# Tuning a minibinder against a DprA-like protein

The target is a DprA-like DNA processing chain A, or possibly one domain of it. The site is a largely helical patch that mixes greasy side chains with charged ones, and the binder is a 66-residue helical miniprotein.

Target sequence: MKRILITGGRDWTDVTRIGWALRDLWIDWGEPTDAILVEGECPHGGADIIARDVWLSRGYPVERVPANWKELGKAAGPYRNQLMVDRGADMCLAFPTAKSRGTWDCVRRARDAGIPIRIYHADGTYEEEYP

Starting binder: LSKQQFIDVVDAIFEYDSQTPERKSVFDQLAVAYNKAVAGIAAGRPSEADEQEVDRLMAEFKRLMQ

Predicted complex (target, then binder):
């Protein structure tokens, strides 16, 4: 069962870019029906919510890992990012924006864990990092 | 933008067939128009013209898919 870790800016609005990123990975994996999308459930919208909605609209499963801001304050984001990475992923898709420091924190944690990464920059450029 | 428009755009992506230049051209325009409408809403500036353009391009795309 494949796991897709999503991270990205809460101000990301490019729906079709996320759609293509997910479709490309889905094609690469042979069009699985049981691949799980894992996302941090940012309540303000952005890449997490867009990716969740894309995956759900296809009828595929999502694992939501919200940050516990009430209990952990400023540490909630980094803690949630490490928790997602510790649960494991077969690919990390990252959608950074100029304002998204939490995205790069998650990418760093995924890299340290040996998770393959695809980075979709807001300017249209694309990067890959395989262990 | 409606839930159905979102579903339709996502389905178009996942079932994308670019084998005709016309289908590819219309889909590319639809993607640009859809993202523009979404960005405007996110900025607090929804645009009736942007939403109408999404509707127009979606109808054209669906016609081409036969």
């Amino acid at each position: 069962m494949k796991r897709i870790l999503i991270t990205g800016g809460r101000d990301w609005t490019d729906v079709t870019r996320i759609g293509w990123a997910l479709r490309d990975l889905w094609i690469d994996w042979g069009e699985p029906t049981d691949a799980i999308l894992v996302e941090g459930e940012c309540p303000h919208g952005g890449a997490d919510i867009i990716a969740r909605d894309v995956w759900l609209s296809r009828g595929y499963p999502v694992e939501r890992v919200p940050a516990n801001w009430k209990e952990l304050g400023k540490a909630a984001g980094p803690y949630r990012n490490q928790l997602m990475v510790d649960r494991g992923a077969d690919m990390c898709l990252a959608f950074p924006t100029a304002k998204s420091r939490g995205t790069w924190d998650c990418v760093r944690r995924a890299r340290d864990a040996g998770i393959p990464i695809r980075i979709y920059h807001a300017d249209g450029t694309y990067e890959e990092e395989y262990p | 933008l409606s839930k159905q428009q979102f579903i339709d755009v996502v389905d178009a992506i996942f079932e994308y067939d670019s084998q005709t230049p016309e289908r590819k051209s219309v889909f590319d325009q639809l993607a640009v128009a859809y993202n523009k409408a979404v960005a405007g809403i996110a900025a607090g500036r929804p645009s009736e013209a942007d939403e109408q353009e999404v509707d127009r391009l979606m109808a054209e795309f669906k016609r081409l898919m036969q």

On the target, one helix supplies V15, T16, G19, W20, L22, R23 and W26, with T13 and D14 in the loop before it. Another supplies I50, D53, V54, W55, S57 and R58. The binder meets them with its first two helices.

Every structure and binding outcome here comes from computation, and nothing was measured. Each round applies script-chosen edits to the best binder so far, called the baseline.

## Round 1: F6L, A31K and A42L

The binder's F6 rests against target V15, D53 and V54. Its A31 touches target T16, and its A42 grazes target T13. What happens with leucines at 6 and 42 and lysine at 31?

Prediction: The edits are expected to hurt, so the baseline stays. K31 and L42 contact target T16 and T13 respectively, but L6 reaches only D53. Leucine may be too small to span both target helices.

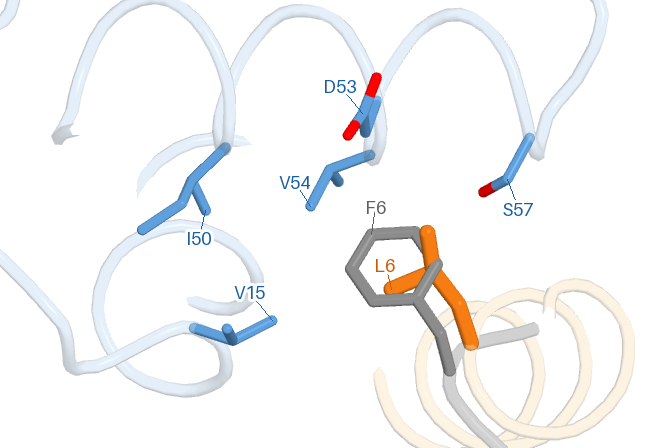
F6L near target V15, D53 and V54, with the old side chain gray, the new one orange and target residues blue. The close-ups each come from a single predicted structure, whose polar contacts are dashed; the description keeps to bonds found in a majority of the models.

## Round 2: F14I and A31Y

The binder's F14 nestles among target L22, R23, W26, V54, W55 and R58, while its A31 meets target T16. How do a branched isoleucine and a bulky tyrosine fare there?

Prediction: The pair is computed to be strongly unfavorable and is dropped. No reliable bound structure emerges, so blaming the lost ring or the added bulk would be guesswork.

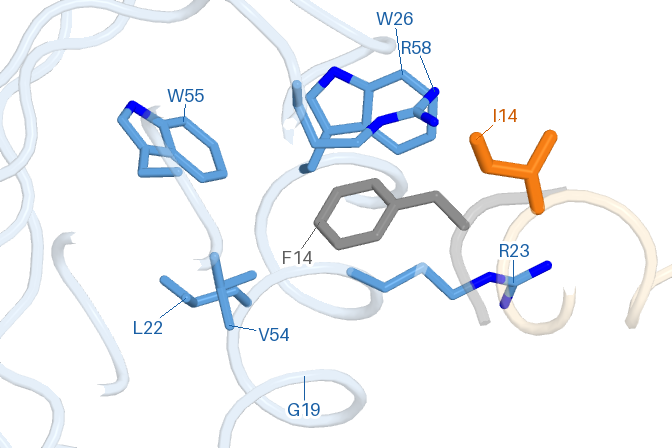
F14I overlaid on the baseline's pose, near target L22, R23, W26 and R58.

## Round 3: Y34Q and N35S

In the binder's second helix, Y34 leans on target V15. Its neighbor N35 hydrogen-bonds to target D14 and T16 and to the backbone of V15 and T16. What do glutamine and serine offer?

Prediction: These edits are expected to hurt badly and are discarded. Q34 only brushes the target, and S35 keeps just the bond to target D14. Serine probably lacks the reach of asparagine's amide, though the lost ring may matter too.

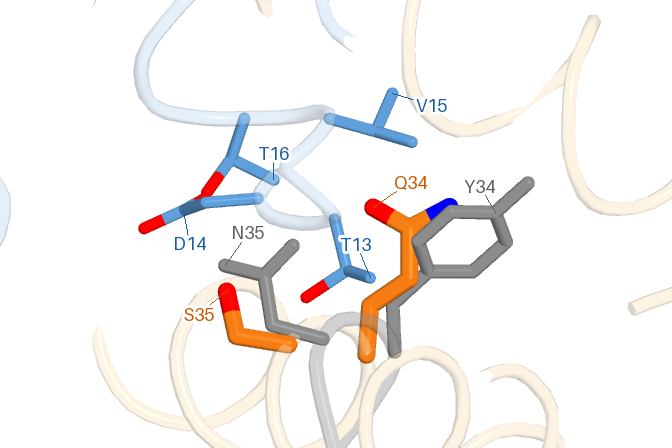
Y34Q and N35S beside target T13, D14, V15 and T16.

## Round 4: V9T, F14I and Y16F

The binder's V9 skims target T16, F14 fills the pocket by target W26, and Y16 lies on target W20. What follows from threonine, isoleucine and phenylalanine in their places?

Prediction: The set is computed to be very unfavorable, leaving the baseline unchanged. T9 and F16 keep their predecessors' contacts, while I14 holds target R23, W26 and R58 but loses L22, V54 and W55. Removing the ring at 14 is the likeliest cause.

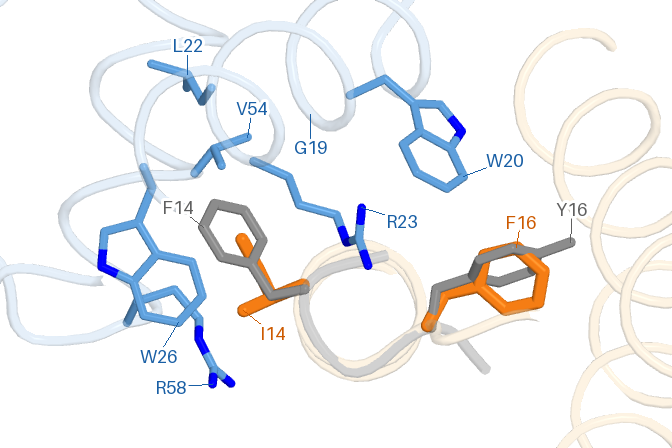
F14I and Y16F with target W20, R23, W26 and R58.

## Round 5: D11T and A31R

The binder's D11 forms a salt bridge with target R58, and its A31 sits against target T16. What if one charge goes and another arrives?

Prediction: Little difference is expected, and the baseline stands. T11 hardly reaches target R58, while R31 still lies against target T16. The salt bridge looks dispensable, unless the arginine offsets its loss.

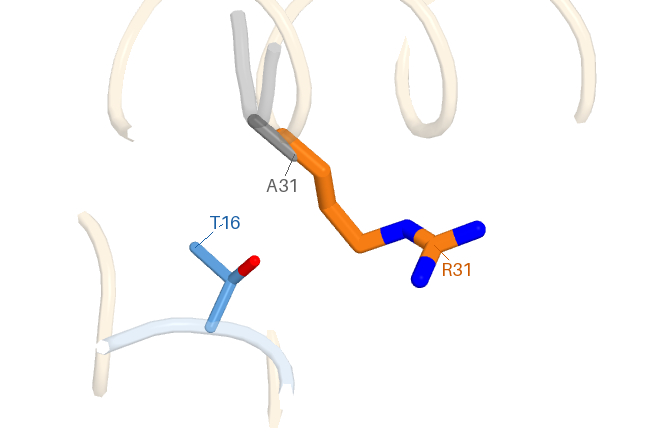
A31R beside target T16.

## Round 6: V9L and E60L

The binder's V9 makes glancing contact with target T16. Its E60, on the third helix, has no lasting target contact. What do leucines at both positions do?

Prediction: They are expected to help, and this becomes the baseline. L9 now packs against target T16, while L60 stays out of the interface. Leucine's extra reach may close a gap, and it suits a helix better than valine, but either edit could be responsible.

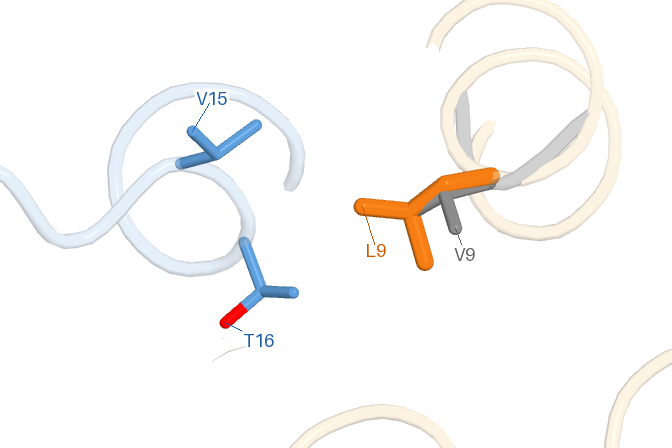
V9L next to target V15 and T16.

## Round 7: I13T, F14Q and F27H

The binder's I13 covers target T16, G19, W20 and R23. Its F14 occupies the pocket by target W26, and its F27 rests on target W20. How does a more polar trio do?

Prediction: The trio is computed to be highly unfavorable and is set aside. T13 packs only against target W20, Q14 only against target W26 and R58, and H27 scarcely touches W20. Polar side chains probably cover this greasy surface poorly.

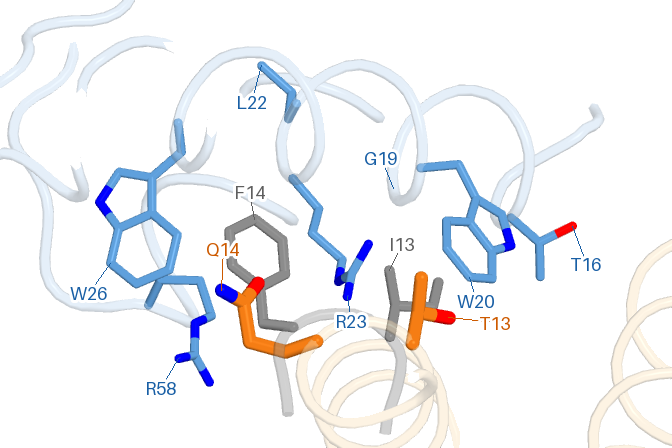
I13T and F14Q among target T16, W20, R23, W26 and R58.

## Round 8: D11N and A31G

The binder's D11 pairs with target R58, and its A31 touches target T16. What comes of a neutral amide at 11 and no side chain at 31?

Prediction: This is expected to hurt, so neither edit stays. N11 hydrogen-bonds to target R58, and G31 all but loses target T16. Since threonine was tolerated at 11, lost charge is a weak explanation. Asparagine and glycine both tend to destabilize helices, which may matter more.

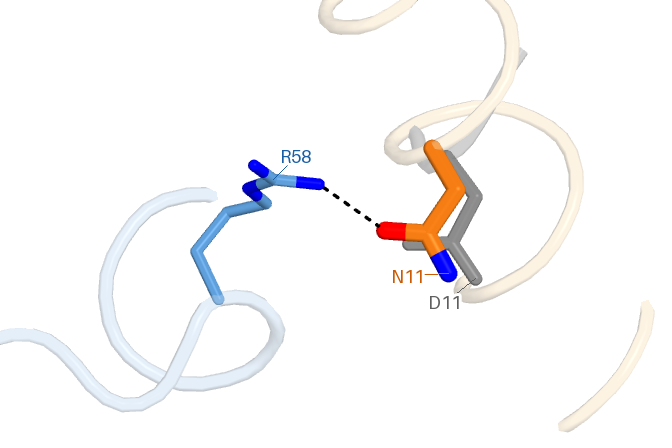
D11N facing target R58.

## Round 9: D11N and E51F

The binder's D11, salt-bridged to target R58, again becomes asparagine. Its E51 lies on the third helix with no steady hold on the target. How does phenylalanine there combine with D11N?

Prediction: The combination is computed to be strongly unfavorable and is not kept. N11 again hydrogen-bonds to target R58, and F51 makes no lasting contact. The contacts do not explain so large a drop.

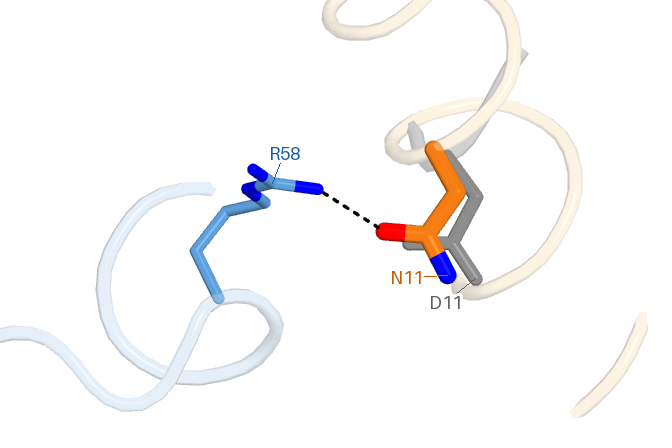
D11N and its partner, target R58.

## Round 10: F14Y and A31H

The binder's F14 touches target L22, R23, W26, V54, W55 and R58, while A31 touches only target T16. What do a hydroxyl at 14 and a histidine at 31 bring?

Prediction: Together they are computed to be favorable, making a new baseline. Y14 keeps only target R23, W26 and R58, as isoleucine did, which suggests that ring shape counts for more than the number of neighbors. H31 hydrogen-bonds to target D14 and contacts D14, T16 and R17. Neither edit can take sole credit.

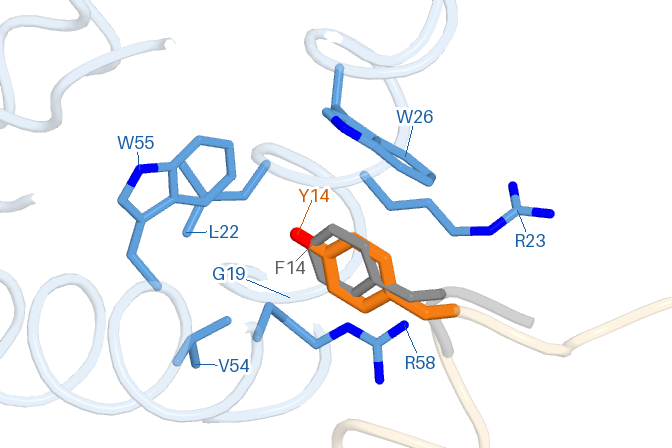
F14Y amid target L22, R23, W26, V54, W55 and R58.

## Round 11: I13F, Y14E and H31N

The binder's I13 lies across target G19 and W20, Y14 meets target R23, W26 and R58, and H31 bonds to target D14. How do phenylalanine, glutamate and asparagine compare?

Prediction: They are expected to hurt severely, and the baseline holds. The variant has no trustworthy pose. Crowding at 13 and an acid replacing the ring at 14 are plausible causes.

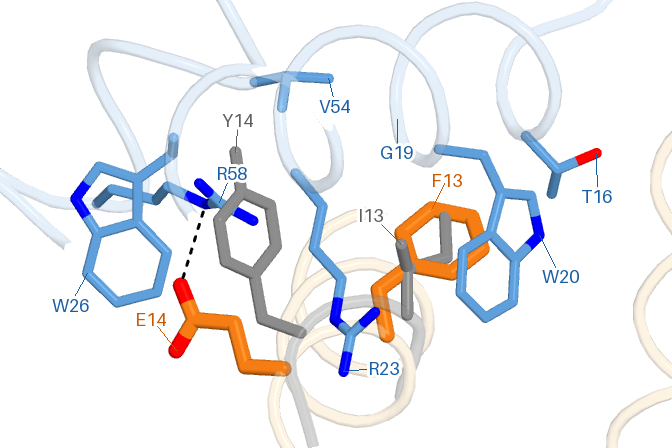
I13F and Y14E near target G19, W20, R23, W26 and R58.

## Round 12: L9F, V10I and Y16N

The binder's L9 now touches target V15, and V10 touches target V54 and R58. Its Y16 lies on target W20, with a backbone hydrogen bond to target R23. What if 9 and 10 grow while 16 shrinks?

Prediction: The result is computed to be very unfavorable and is discarded. F9 reaches target V15 and T16, I10 keeps V54 and R58, and N16 still meets W20, but the binder's H31 lets go of target D14. The larger residues may shift the fit, or asparagine may cover tryptophan poorly.

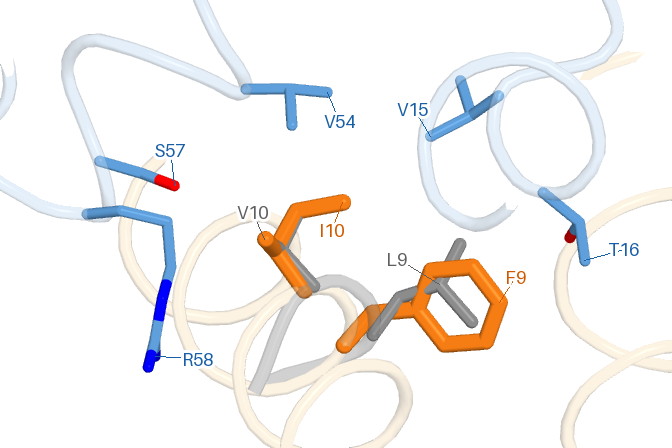
L9F and V10I with target V15, T16, V54 and R58.

## Round 13: Q5I and R23Q

Neither Q5 in the binder's first helix nor the binder's own R23 in its second makes steady target contact. What do isoleucine and glutamine change?

Prediction: They are expected to hurt considerably, so both are dropped. Neither new residue engages the target, and contacts elsewhere are reshuffled without a clear explanation. An effect on the binder's own fold is possible.

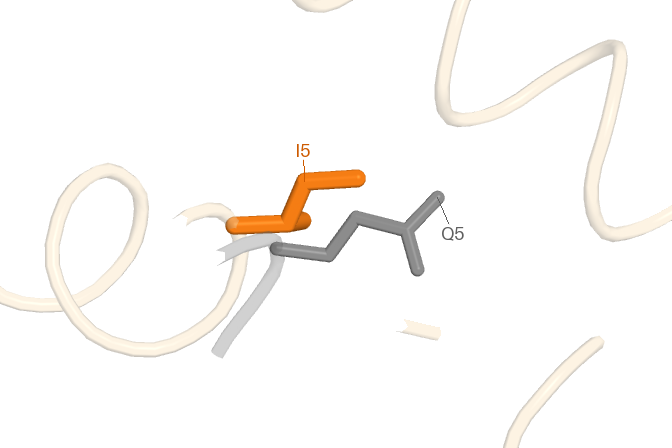
Q5I, with no target residue close enough to draw.

## Round 14: F6Y, L9H and N35K

The binder's F6 spans target V15, D53 and V54, L9 touches target V15, and N35 bonds to target D14. How do tyrosine, histidine and lysine fare?

Prediction: The set is computed to be highly unfavorable and goes no further. No dependable pose is found. Polar groups near target V15 may be costly, as may losing the compact amide at 35.

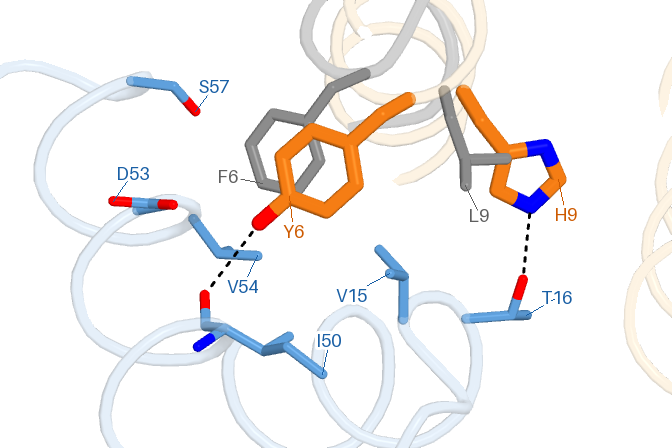
F6Y and L9H near target V15, T16, D53 and V54.

## Round 15: F6Y, F27Y and V38T

The binder's F6 sits by target V15, D53 and V54, F27 touches target T16 and W20, and V38 touches target T13. What happens when each position gains a hydroxyl?

Prediction: This is expected to hurt greatly, and the baseline remains. Again the complex cannot be placed with confidence. A hydroxyl buried without a partner is costly, and F6Y is a suspect shared with round 14, though it is never tested alone.

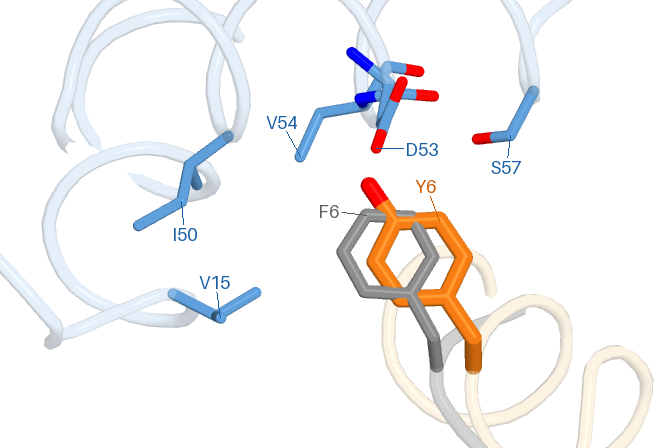
F6Y beside target V15, I50, D53, V54 and S57.

## Round 16: L9V and E51R

The binder's L9 rests on target V15, while its E51 has no regular target contact. What about restoring valine at 9 and reversing the charge at 51?

Prediction: The pair is computed to be strongly unfavorable and is not adopted. V9 merely grazes target T16, R51 stays out of the interface, and the binder's H31 trades its bond to target D14 for one to T16. Together with round 6, this suggests that leucine's reach matters.

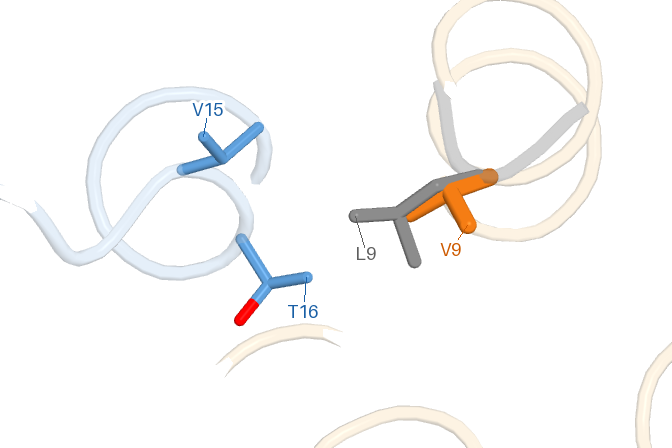
L9V next to target V15 and T16.

## Round 17: Q19F, H31A and E51R

The binder's H31 bonds to target D14 and touches T16 and R17. Neither its loop residue Q19 nor its E51 has a steady target contact. What do alanine at 31, phenylalanine at 19 and arginine at 51 do?

Prediction: The three are expected to help and form the new baseline. A31 touches only target T16, while F19 and R51 make no lasting contact. Elsewhere, the binder's L9 returns to target T16 and its D17 gains a salt bridge to target R23. The source of the gain is unclear, but histidine's bond appears optional, and E51R looks less guilty in round 16.

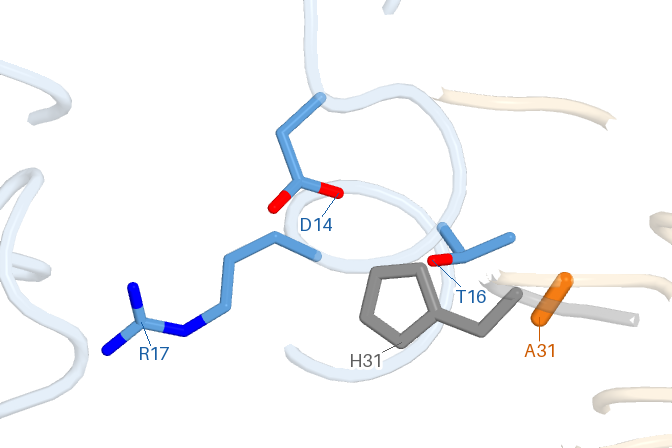
H31A beside target D14, T16 and R17.

## Round 18: Y14D and Y34I

The binder's Y14 lies against target R23, W26 and R58, and its Y34 against target V15. How do aspartate and isoleucine serve instead?

Prediction: They are computed to be very unfavorable, so both tyrosines stay. D14 on the binder forms a salt bridge with target R58 but loses R23 and W26, and I34 loses steady contact altogether. A charge pair apparently cannot make up for the lost aromatic packing.

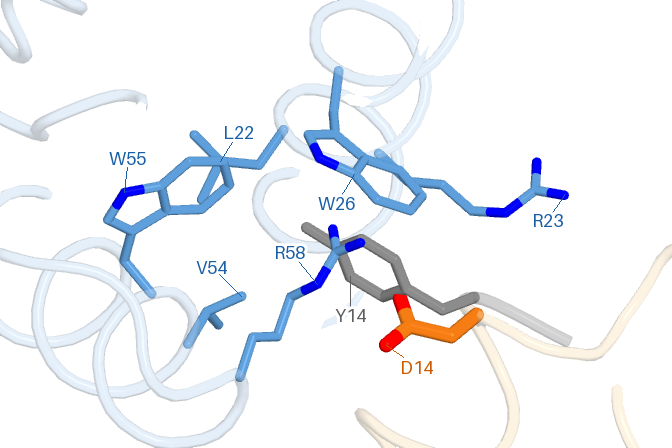
Y14D near target R23, W26 and R58.

## Round 19: F6L, I7V and I13V

The binder's F6 contacts target V15, D53 and V54, I7 brushes target S57, and I13 covers target T16, G19, W20 and R23. What if all three shrink but stay greasy?

Prediction: The trimming is expected to hurt, and the baseline is kept. L6 again reaches only target D53, V7 still brushes S57, and V13 loses T16 and G19. The smaller side chains probably leave gaps.

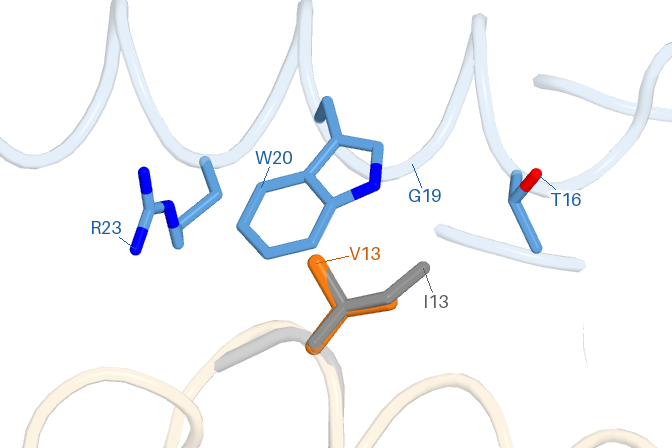
I13V against target T16, G19, W20 and R23.

## What this target wants

The best design comes from round 17. It carries V9L, F14Y, Q19F, E51R and E60L, with position 31 back at alanine. Its modelled interface is confident, and it is predicted to bind far better than the start.

Final binder: LSKQQFIDLVDAIYEYDSFTPERKSVFDQLAVAYNKAVAGIAAGRPSEADRQEVDRLMALFKRLMQ

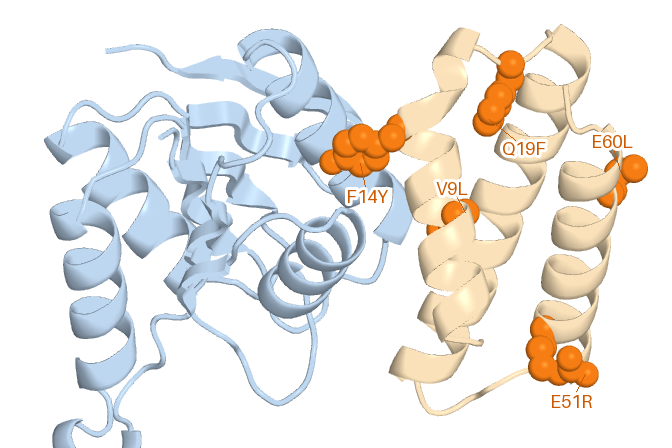
The final complex, with the target pale blue, the binder pale orange and side chains that differ from the start as orange spheres.

Because edits came in groups, each preference is an inference. On the binder's first helix, the predictions favor well-fitted hydrophobic side chains: phenylalanine at 6 across target V15 and V54, leucine at 9 by target T16, and isoleucine at 13 over target G19 and W20. Position 14 appears to need an aromatic ring among target R23, W26 and R58. The binder's V10 and Y16 complete this face.

On the second helix, the predictions favor tyrosine at 34 against target V15 and asparagine at 35 for hydrogen bonds around target D14 and T16. Position 31 is more flexible, and alanine suffices. The binder's D11 and D17 pair with the target's arginines, though the bridge from D11 seems optional.

The predictions argue against shrinking the hydrophobic anchors, making them polar, swapping the ring at 14 for an acid, or putting asparagine at 11. Positions outside the interface also shift the computed outcome, so they should not be treated as free to change.